Heavy- and light-chain swaps in a modelled antibody against ThiS

The target is the thiamine biosynthesis protein ThiS from Porphyromonas, a small sulfur carrier whose chain ends in a Gly-Gly tail. The starting binder is an antibody Fv, a paired heavy-chain and light-chain variable domain. No binding has been measured for anything described here: the structures are models, and every effect is a prediction.

Target sequence: MEITLNRERIEIPENSSLETILKEHGWENGHVAVAINKTIIKRTAWAETIIRPGDDILIIGAVRGG
Starting design, heavy chain and light chain: VH: QVQLLQSGAELVRPGASVTLSCKASGYDILLYTTHWVKQTPVRGLDWIGAFNLVIDHAASNQKVKGRAILTADKSSSTAYMELRSLTSEDSAVYYCTRDDFTRGMDVWGTGTTVTVSS VL: DVLMTQTPLSLPVSLGGQASISCRSSQSLLNSNGNTYLEWYLQKPGQSPKLLIYKVSNRASGVPDRFSGSGSGTDFTLKISRVETEDLGVYYCFQASSGTGTFGGGTKLEIK

Predicted structure:
Amino acid sequence: MEITLNRERIEIPENSSLETILKEHGWENGHVAVAINKTIIKRTAWAETIIRPGDDILIIGAVRGG
Amino acid sequence: QVQLLQSGAELVRPGASVTLSCKASGYDILLYTTHWVKQTPVRGLDWIGAFNLVIDHAASNQKVKGRAILTADKSSSTAYMELRSLTSEDSAVYYCTRDDFTRGMDVWGTGTTVTVSS
Amino acid sequence: DVLMTQTPLSLPVSLGGQASISCRSSQSLLNSNGNTYLEWYLQKPGQSPKLLIYKVSNRASGVPDRFSGSGSGTDFTLKISRVETEDLGVYYCFQASSGTGTFGGGTKLEIK
């Protein structure tokens, strides 16, 4: 299924969790916040949040390393 | 549309502080990171720091060493940089810019000139 | 902090010619997530900087395909084919792969 991650269209498996997507892109343990369709998703909800086709996901942070 | 409106020029004395403002329009400042960038003729562009209200986390370069305080106000959609203990070396143009975190700084303000003179 | 060394400092080029700008970092810009956050910016005279390239080789929206970025690790290049007068200004590389950001010293592109 197709989604948008920080304005890039990508293909992911159906029924992927937000946690899985963040892990695959290296942000699972980062100092980041995440929004889906402009709504902030708490870190405690990442594993239980299932991505839907066409979701717009934003990873938000101050820096990318450290 | 999407734009960053920066405060007007500042003339200040050494040792004082200045607060620069950067009003975001056309987007939600919670969803993007704001960077501050210094420019002088000698050194060119120099990254100062970055801040985002959602994670309440700031990063800054070692040169400013805590003299730069980055904040924002959601209700006014405005980011701020306070620069303390000014010296003549702080005379520069200061930009604010928006970063979508993965693609870089895609929207820039027009800059605020700060002049520190005795 | 990561140091960024940019060469040359000044680059005269003929209209329609090709320009090549080098940027080298004091450490690898390969992030633990597998991305390399190396960007290129252009500041035209009297204007704010403008994003040209992100993640080494991706052109920002509206940037012509005569701009191309390449490189990995510590060594990166911006190439500009068929240089136009609109390309004049100062080019900066920028790393965002560490806990801080760092600009290179800039390269002034001039028509000779």

Residues are numbered sequentially along each chain, not by an antibody scheme. In the starting model, the antibody covers a strand surface of the target (Ala33, Ala35, Leu58, Ile59, Ile60), nearby loops, and the tail from Gly61 to Gly66. Heavy-chain Leu31 and Thr33 in CDR-H1 and Ala50, Val54 and Ile55 in CDR-H2 lie over the strands and the start of the tail. In CDR-H3, Phe101 touches target Trp27, Val32, Ile59, Ile60, Gly61 and Arg64, while Asp99 forms a salt bridge with target Arg64, and Asp100 and Asp106 with target Arg7. The light chain meets the tail through Asn31, Tyr37, Ala96 and Ser98. Each trial below is made on the template, meaning the best-ranked design so far.

Trial 1. Three heavy-chain swaps come together: L30M in CDR-H1, A50M in CDR-H2 and F101N in CDR-H3. The result ranks worse, and the template stays as it is. Met30 still only grazes target Ile60, and Met50 rests on Ala62 as Ala50 did. Asn101, however, keeps only Ile60 of the six target residues that Phe101 touches. A small polar side chain probably fills this greasy site poorly, though the trial does not isolate that swap.

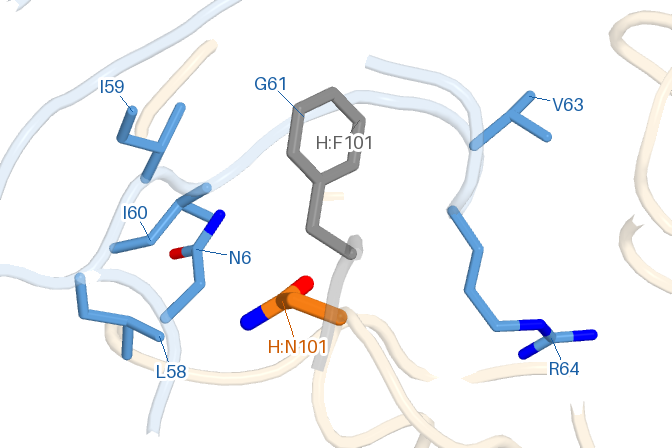
Close-up of heavy-chain F101N, old side chain gray, new one orange, with target Asn6, Leu58, Ile59, Ile60, Gly61, Val63 and Arg64 in blue. Only one of the repeated predictions is pictured each time, with dashes for its possible hydrogen bonds; only those that persist from model to model count as bonds in the text.

Trial 2. The swap is heavy-chain R103K, in CDR-H3. It ranks about level with the template, which is kept. Arg103 lies against target Arg7, and its side chain hydrogen-bonds to that residue's backbone; Lys103 holds no lasting contact. Since Arg103 also sits near a like charge, losing its contacts may cost little, in keeping with the even outcome.

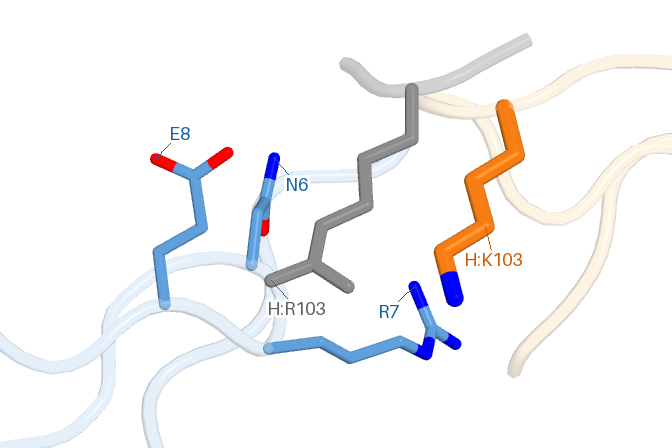
Close-up of heavy-chain R103K with target Asn6, Arg7 and Glu8.

Trial 3. Light-chain N31H, in CDR-L1, is the only swap. It ranks better, a predicted gain, and His31 joins the template. Asn31 offers a side-chain hydrogen bond to the backbone of target Arg64. His31 keeps that bond and also lies against Trp27 and Arg64. The aromatic ring plausibly suits these two neighbours better than a short amide, even though heavy-chain Asp106 loses its salt bridge with Arg7 in this model.

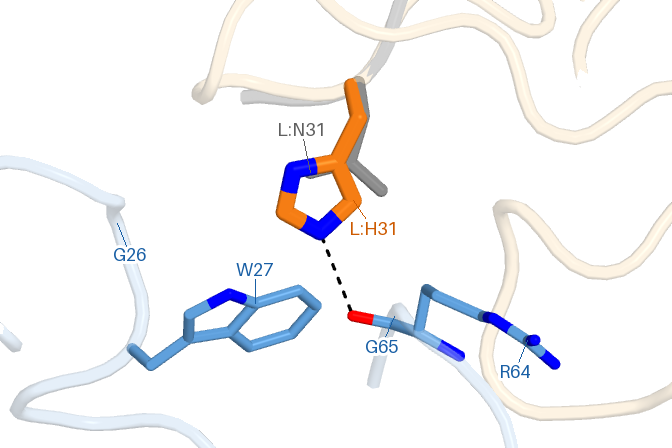
Close-up of light-chain N31H with target Gly26, Trp27, Arg64 and Gly65.

Trial 4. Heavy-chain F101R puts a charged side chain in the middle of CDR-H3. The predicted loss is large, and Phe101 remains in the template. Phe101 touches Trp27, Val32, Ile59, Gly61 and Arg64 of the target; Arg101 instead touches Leu58 and Ile60, and the backbone hydrogen bond from position 101 to Arg64 disappears. A positive charge is likely a poor match for a largely nonpolar site that also holds Arg64.

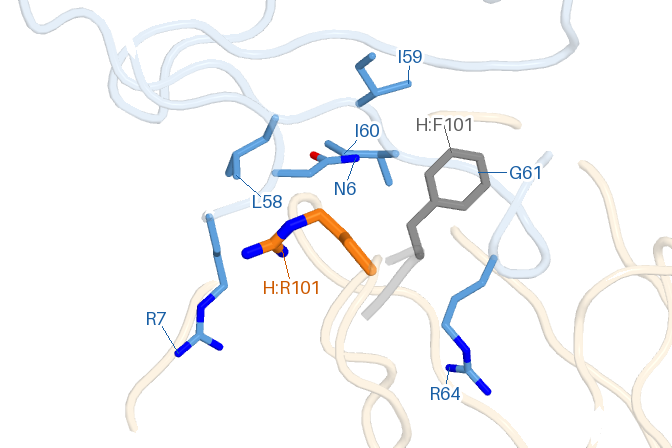
Close-up of heavy-chain F101R with target Asn6, Arg7, Leu58, Ile59, Ile60, Gly61 and Arg64.

Trial 5. Heavy-chain G104E adds an acid late in CDR-H3. This ranks worse, so Gly104 stays. The glycine scarcely meets target Arg64, whereas Glu104 forms a salt bridge with it. Other contacts go: heavy-chain Ile55 with Ile60, heavy-chain Arg103 with Arg7, and light-chain Ala96 with Arg64. The new side chain may crowd its surroundings, cancelling what the added charge pair offers.

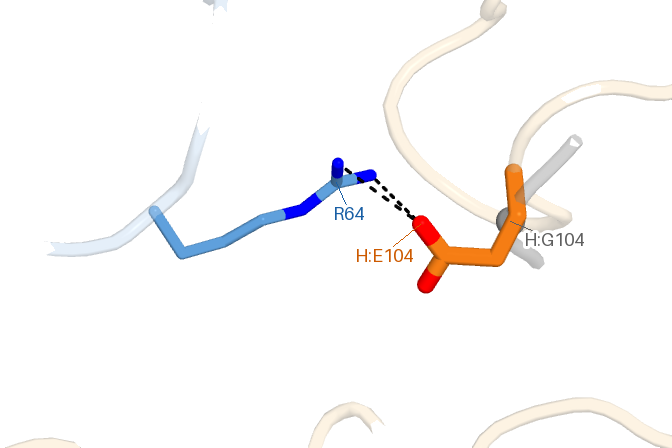
Close-up of heavy-chain G104E with target Arg64.

Trial 6. Heavy-chain V54L (CDR-H2) and F101W (CDR-H3) are combined with light-chain Y37H (CDR-L1). Together they rank worse and are not kept. Leu54 still covers target Ala33 and Ile40, and His37 still meets Arg64. Trp101 even adds Ile60 and Val63 to the target residues Phe101 touches, and its side chain hydrogen-bonds to the backbone of Gly61. The contacts do not explain the loss; tryptophan's extra bulk is one possible cause.

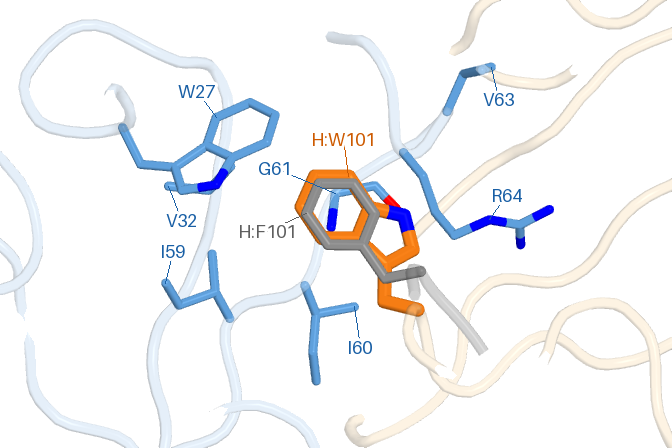
Close-up of heavy-chain F101W with target Trp27, Val32, Ile59, Ile60, Gly61, Val63 and Arg64.

Trial 7. This trial joins heavy-chain N52Q (CDR-H2), heavy-chain D99G (CDR-H3) and light-chain S98G (CDR-L3). The set ranks better, and all three swaps enter the template. Asn52 hardly reaches the target, while Gln52 lies against Ile60, Gly61 and Ala62, as its greater length may allow. Gly99 gives up the salt bridge between Asp99 and Arg64. Gly98 keeps the backbone-to-backbone hydrogen bond with Gly65 and adds one with Arg64. The gain cannot be assigned to any one of them.

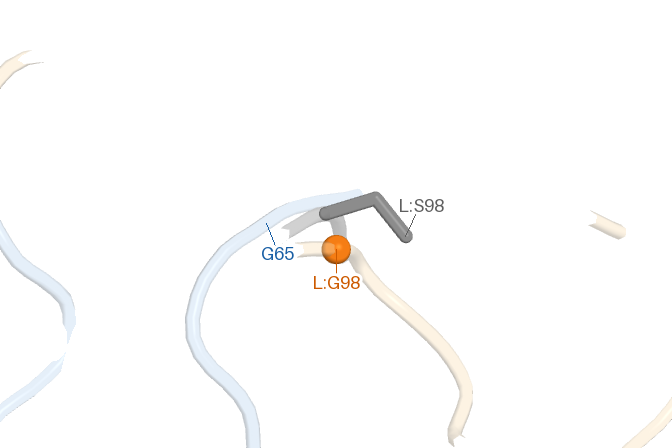
Close-up of light-chain S98G with target Gly65.

Trial 8. Heavy-chain D100Y and F101H, neighbours in CDR-H3, are paired with light-chain Y37D. The combination ranks worse, and the template is unchanged. Asp100 has a salt bridge with target Arg7; Tyr100 replaces it with a hydrogen bond and still lies against that arginine. His101 keeps none of Phe101's contacts and touches only Leu58, while Asp37 loses Tyr37's hold on Arg64. The smaller, more polar histidine probably suits the nonpolar site less well, but the share of each swap is unknown.

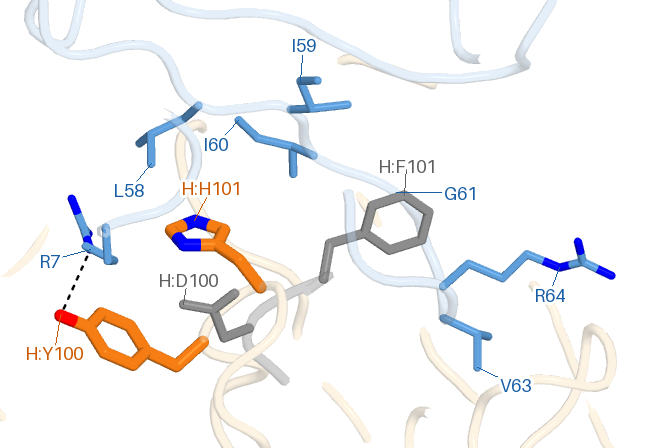
Close-up of heavy-chain D100Y and F101H with target Arg7, Leu58, Ile59, Ile60, Gly61, Val63 and Arg64.

Trial 9. Heavy-chain D100G is tried alone. It ranks far worse, and Asp100 stays. The salt bridge with target Arg7 vanishes, and Gly100 has only a marginal approach to Arg64. Heavy-chain Tyr32 also loses its hydrogen bond to Arg7. Without a side chain, glycine cannot answer the arginine's positive charge, which is the likely reason for the drop.

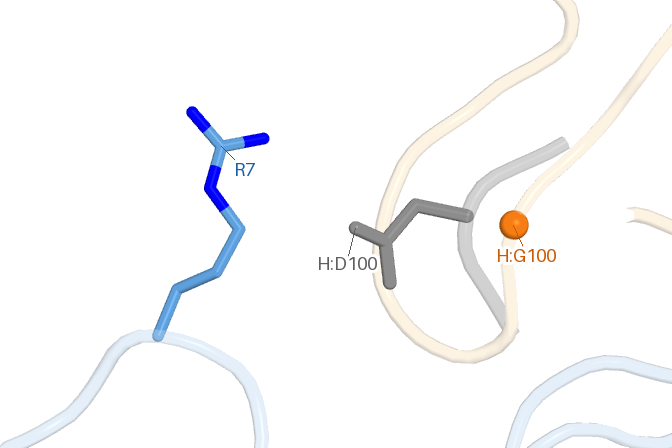
Close-up of heavy-chain D100G with target Arg7.

Trial 10. Heavy-chain L31F, in CDR-H1, comes with light-chain A96G, in CDR-L3. The pair ranks better, and both swaps pass into the template. Leu31 touches only target Lys38 in the current model; Phe31 covers Ala35, Lys38 and Leu58. Gly96 keeps the hydrogen bond that Ala96 makes to Arg64 through its backbone. The larger nonpolar surface of phenylalanine is a plausible source of the predicted gain, though the swaps are not separated.

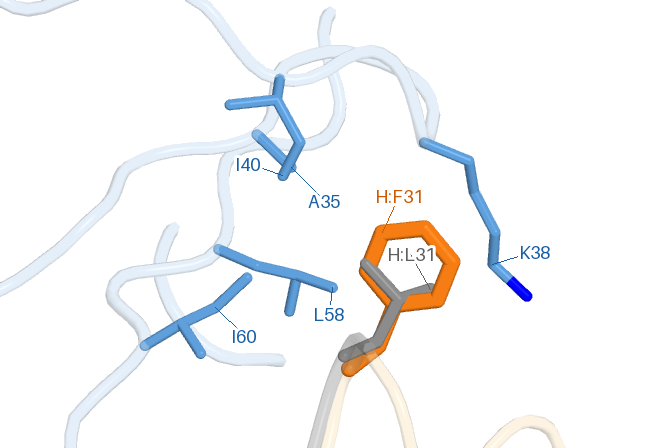
Close-up of heavy-chain L31F with target Ala35, Lys38, Ile40, Leu58 and Ile60.

Trial 11. Two light-chain swaps are made, Y37R in CDR-L1 and S97E in CDR-L3. They rank far worse, and neither is kept. Arg37 still lies against target Arg64, as Tyr37 does, and Glu97, like Ser97, stays at the fringe of the contact. Setting one arginine against another probably invites repulsion, but Glu97 may share the blame.

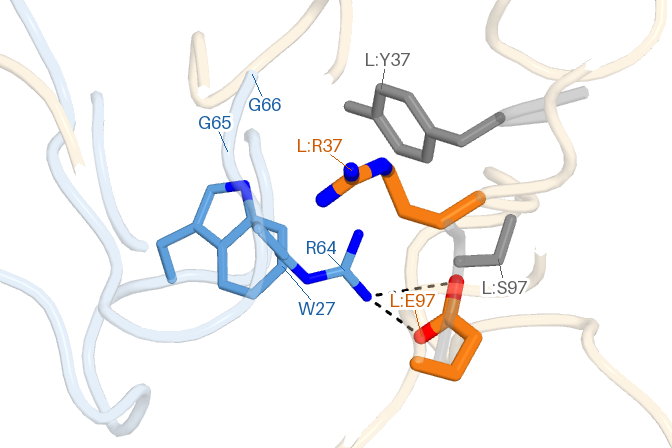
Close-up of light-chain Y37R and S97E with target Trp27, Arg64, Gly65 and Gly66.

Trial 12. Heavy-chain F101D is the single swap, again in CDR-H3. The predicted loss is large, and the template stands. Asp101 still touches Trp27, Gly61 and Arg64, gains Ile60, keeps the backbone hydrogen bond to Arg64, and adds a side-chain hydrogen bond to the backbone of Gly61. It loses Val32, Ile59 and Val63. Burying a negative charge among nonpolar residues likely costs more than the polar contacts return.

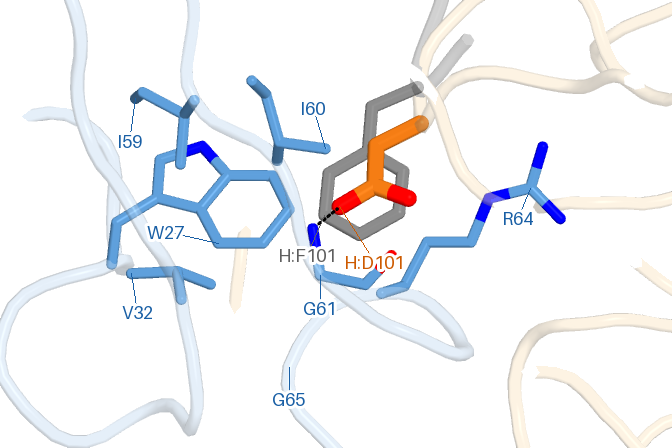
Close-up of heavy-chain F101D with target Trp27, Val32, Ile59, Ile60, Gly61, Arg64 and Gly65.

Trial 13. Light-chain G96Y puts a large side chain in CDR-L3. It ranks far worse, leaving Gly96 in place. Gly96 offers a backbone hydrogen bond to target Arg64. Tyr96 lies against Ala62, Val63 and Arg64, and its side chain hydrogen-bonds to the backbone of Ala62. More contact at this position thus accompanies a worse rank; bulk may be the problem, as heavy-chain Trp47 and Ala59 both lose Val63.

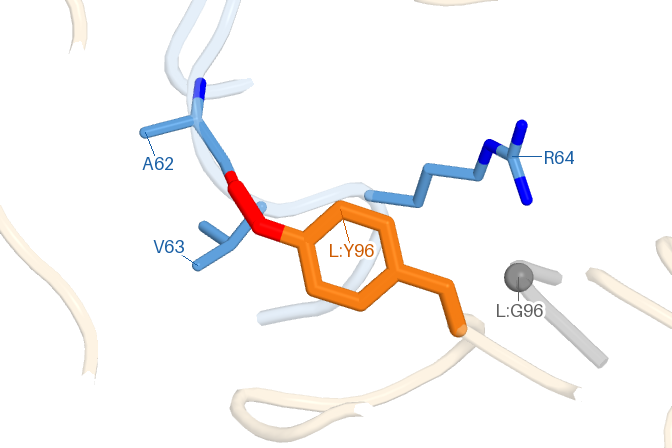
Close-up of light-chain G96Y with target Ala62, Val63 and Arg64.

Trial 14. Heavy-chain F101R returns, now with G104D, also in CDR-H3. The pair ranks worse and is set aside. Arg101 forms a salt bridge with target Glu28 and touches Asn6, Ile59, Gly61 and Arg64, but gives up Trp27, Val32 and Val63. Asp104 gains a salt bridge with Arg64, while light-chain Glu39 loses its own. The new charge pairs apparently do not make up for the missing aromatic side chain.

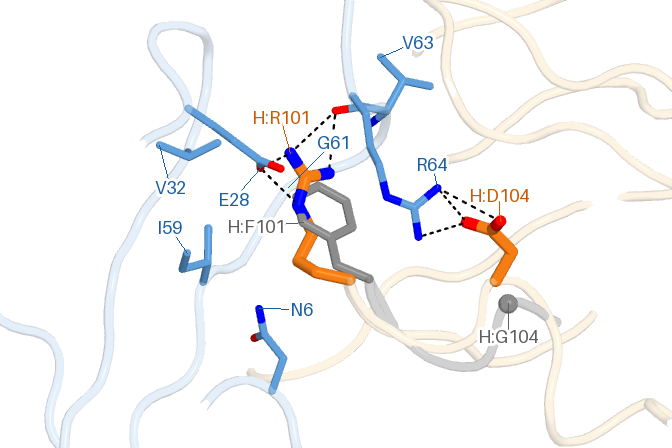
Close-up of heavy-chain F101R and G104D with target Asn6, Glu28, Val32, Ile59, Gly61, Val63 and Arg64.

Trial 15. Heavy-chain F101Y is joined by T102E, next to it in CDR-H3. The outcome is far worse, and the template holds. Tyr101 keeps much of Phe101's contact but loses Trp27 and Val63. Thr102 touches Asn6 and Glu8 and hydrogen-bonds through its side chain to the backbone of Asn6; Glu102 loses that bond and leaves Glu8. Repulsion between the two acids may contribute, though the trial cannot separate the swaps.

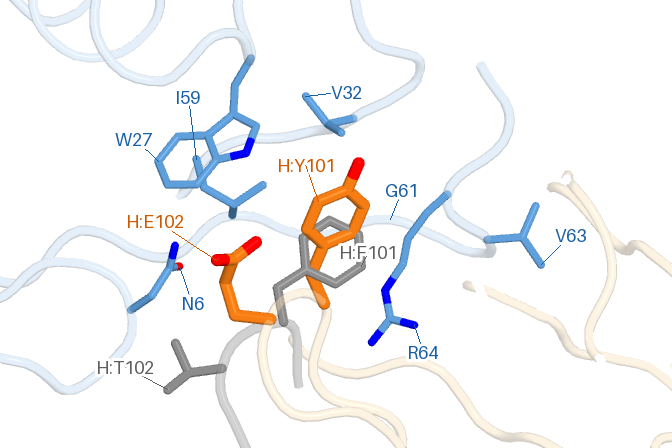
Close-up of heavy-chain F101Y and T102E with target Asn6, Trp27, Val32, Ile59, Gly61, Val63 and Arg64.

Trial 16. Here heavy-chain F101Y is combined with G104W, both in CDR-H3. Again the design ranks far worse, and nothing is carried forward. Tyr101 retains only Ile59 and Gly61 and loses the backbone hydrogen bond to Arg64. Trp104 gains contact with Val63 and Arg64, where Gly104 has little. Tryptophan's bulk may push its neighbours out of place.

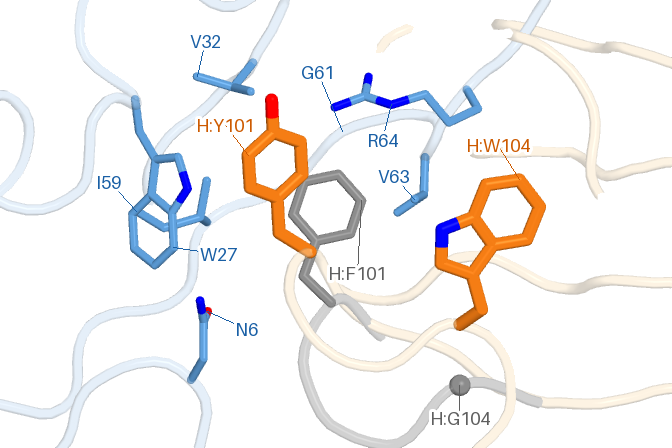
Close-up of heavy-chain F101Y and G104W with target Asn6, Trp27, Val32, Ile59, Gly61, Val63 and Arg64.

Trial 17. Two larger aromatic side chains enter CDR-H2 through heavy-chain V54F and H57Y. They rank worse, and the template keeps Val54 and His57. Phe54 touches Ala33 and Ile40 just as Val54 does, and Tyr57 stays on His31. The added size wins no new target residue at either position. Contacts elsewhere shift in both directions and do not clearly account for the loss.

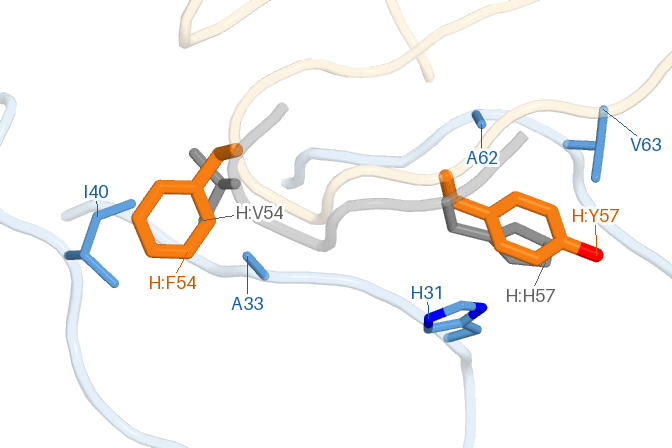
Close-up of heavy-chain V54F and H57Y with target His31, Ala33, Ile40, Ala62 and Val63.

Trial 18. Heavy-chain Q52H and I55T, in CDR-H2, are made with light-chain E39Q, in CDR-L1. The set ranks far worse, and the template remains. His52 keeps Ile60 but loses Gly61 and Ala62; Thr55 keeps Val32 and Ala33 but loses His31 and Gly61. Gln39 trades Glu39's salt bridge with Arg64 for a side-chain hydrogen bond to the backbone of Gly65. Lost nonpolar surface and lost charge could both matter, and the trial does not divide them.

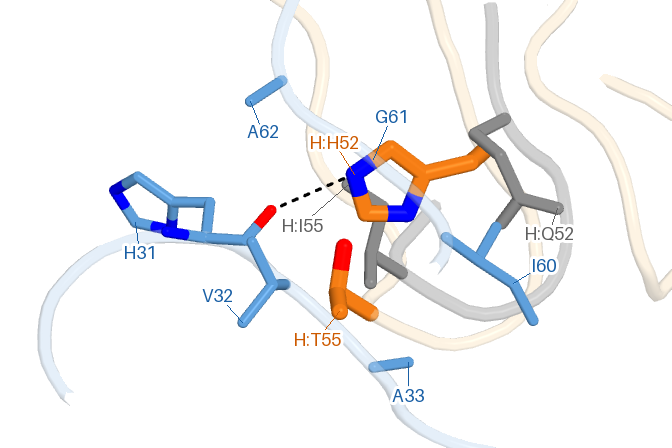
Close-up of heavy-chain Q52H and I55T with target His31, Val32, Ala33, Ile60, Gly61 and Ala62.

The best design is therefore the template set in trial 10. It carries heavy-chain L31F, N52Q and D99G and light-chain N31H, A96G and S98G, and it ranks far better than the starting design.

Final design, heavy chain and light chain: VH: QVQLLQSGAELVRPGASVTLSCKASGYDILFYTTHWVKQTPVRGLDWIGAFQLVIDHAASNQKVKGRAILTADKSSSTAYMELRSLTSEDSAVYYCTRGDFTRGMDVWGTGTTVTVSS VL: DVLMTQTPLSLPVSLGGQASISCRSSQSLLHSNGNTYLEWYLQKPGQSPKLLIYKVSNRASGVPDRFSGSGSGTDFTLKISRVETEDLGVYYCFQGSGGTGTFGGGTKLEIK

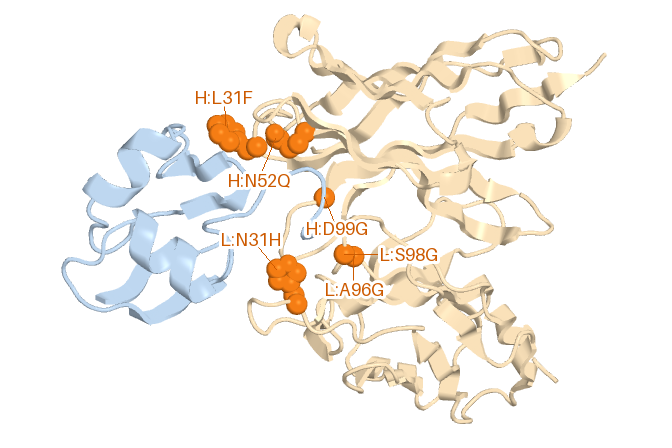
The whole final complex, target pale blue and binder pale orange, with the side chains that differ from the start as orange spheres.

What this target wants from a binder, as far as the predictions show, is a nonpolar centre with charge placed around it. Heavy-chain position 101 carries that centre and favors phenylalanine: arginine and aspartate each rank far worse alone, and asparagine, histidine, tyrosine and tryptophan appear only in losing combinations. Heavy-chain position 100 favors an acid facing target Arg7, since glycine alone is a large predicted loss. Light-chain position 31 favors histidine, which can meet both Trp27 and Arg64.

Other preferences are less certain because swaps came together. Phenylalanine at heavy-chain 31 and glutamine at heavy-chain 52 belong to gaining sets, and compact nonpolar side chains at heavy-chain 54 and 55 outrank the sets that replace them. Light-chain Tyr37 and Glu39, both at Arg64, also look worth keeping. Heavy-chain 103 seems tolerant, at least of lysine.

The predictions advise against bulk at light-chain 96, where tyrosine alone ranks far worse, and against filling heavy-chain Gly104, where glutamate alone ranks worse despite its salt bridge. An extra charge pair with Arg64 is no guarantee of a gain: the design that gives up Asp99 ranks better, though two other swaps accompany that change. More contacts, likewise, do not always mean stronger predicted binding.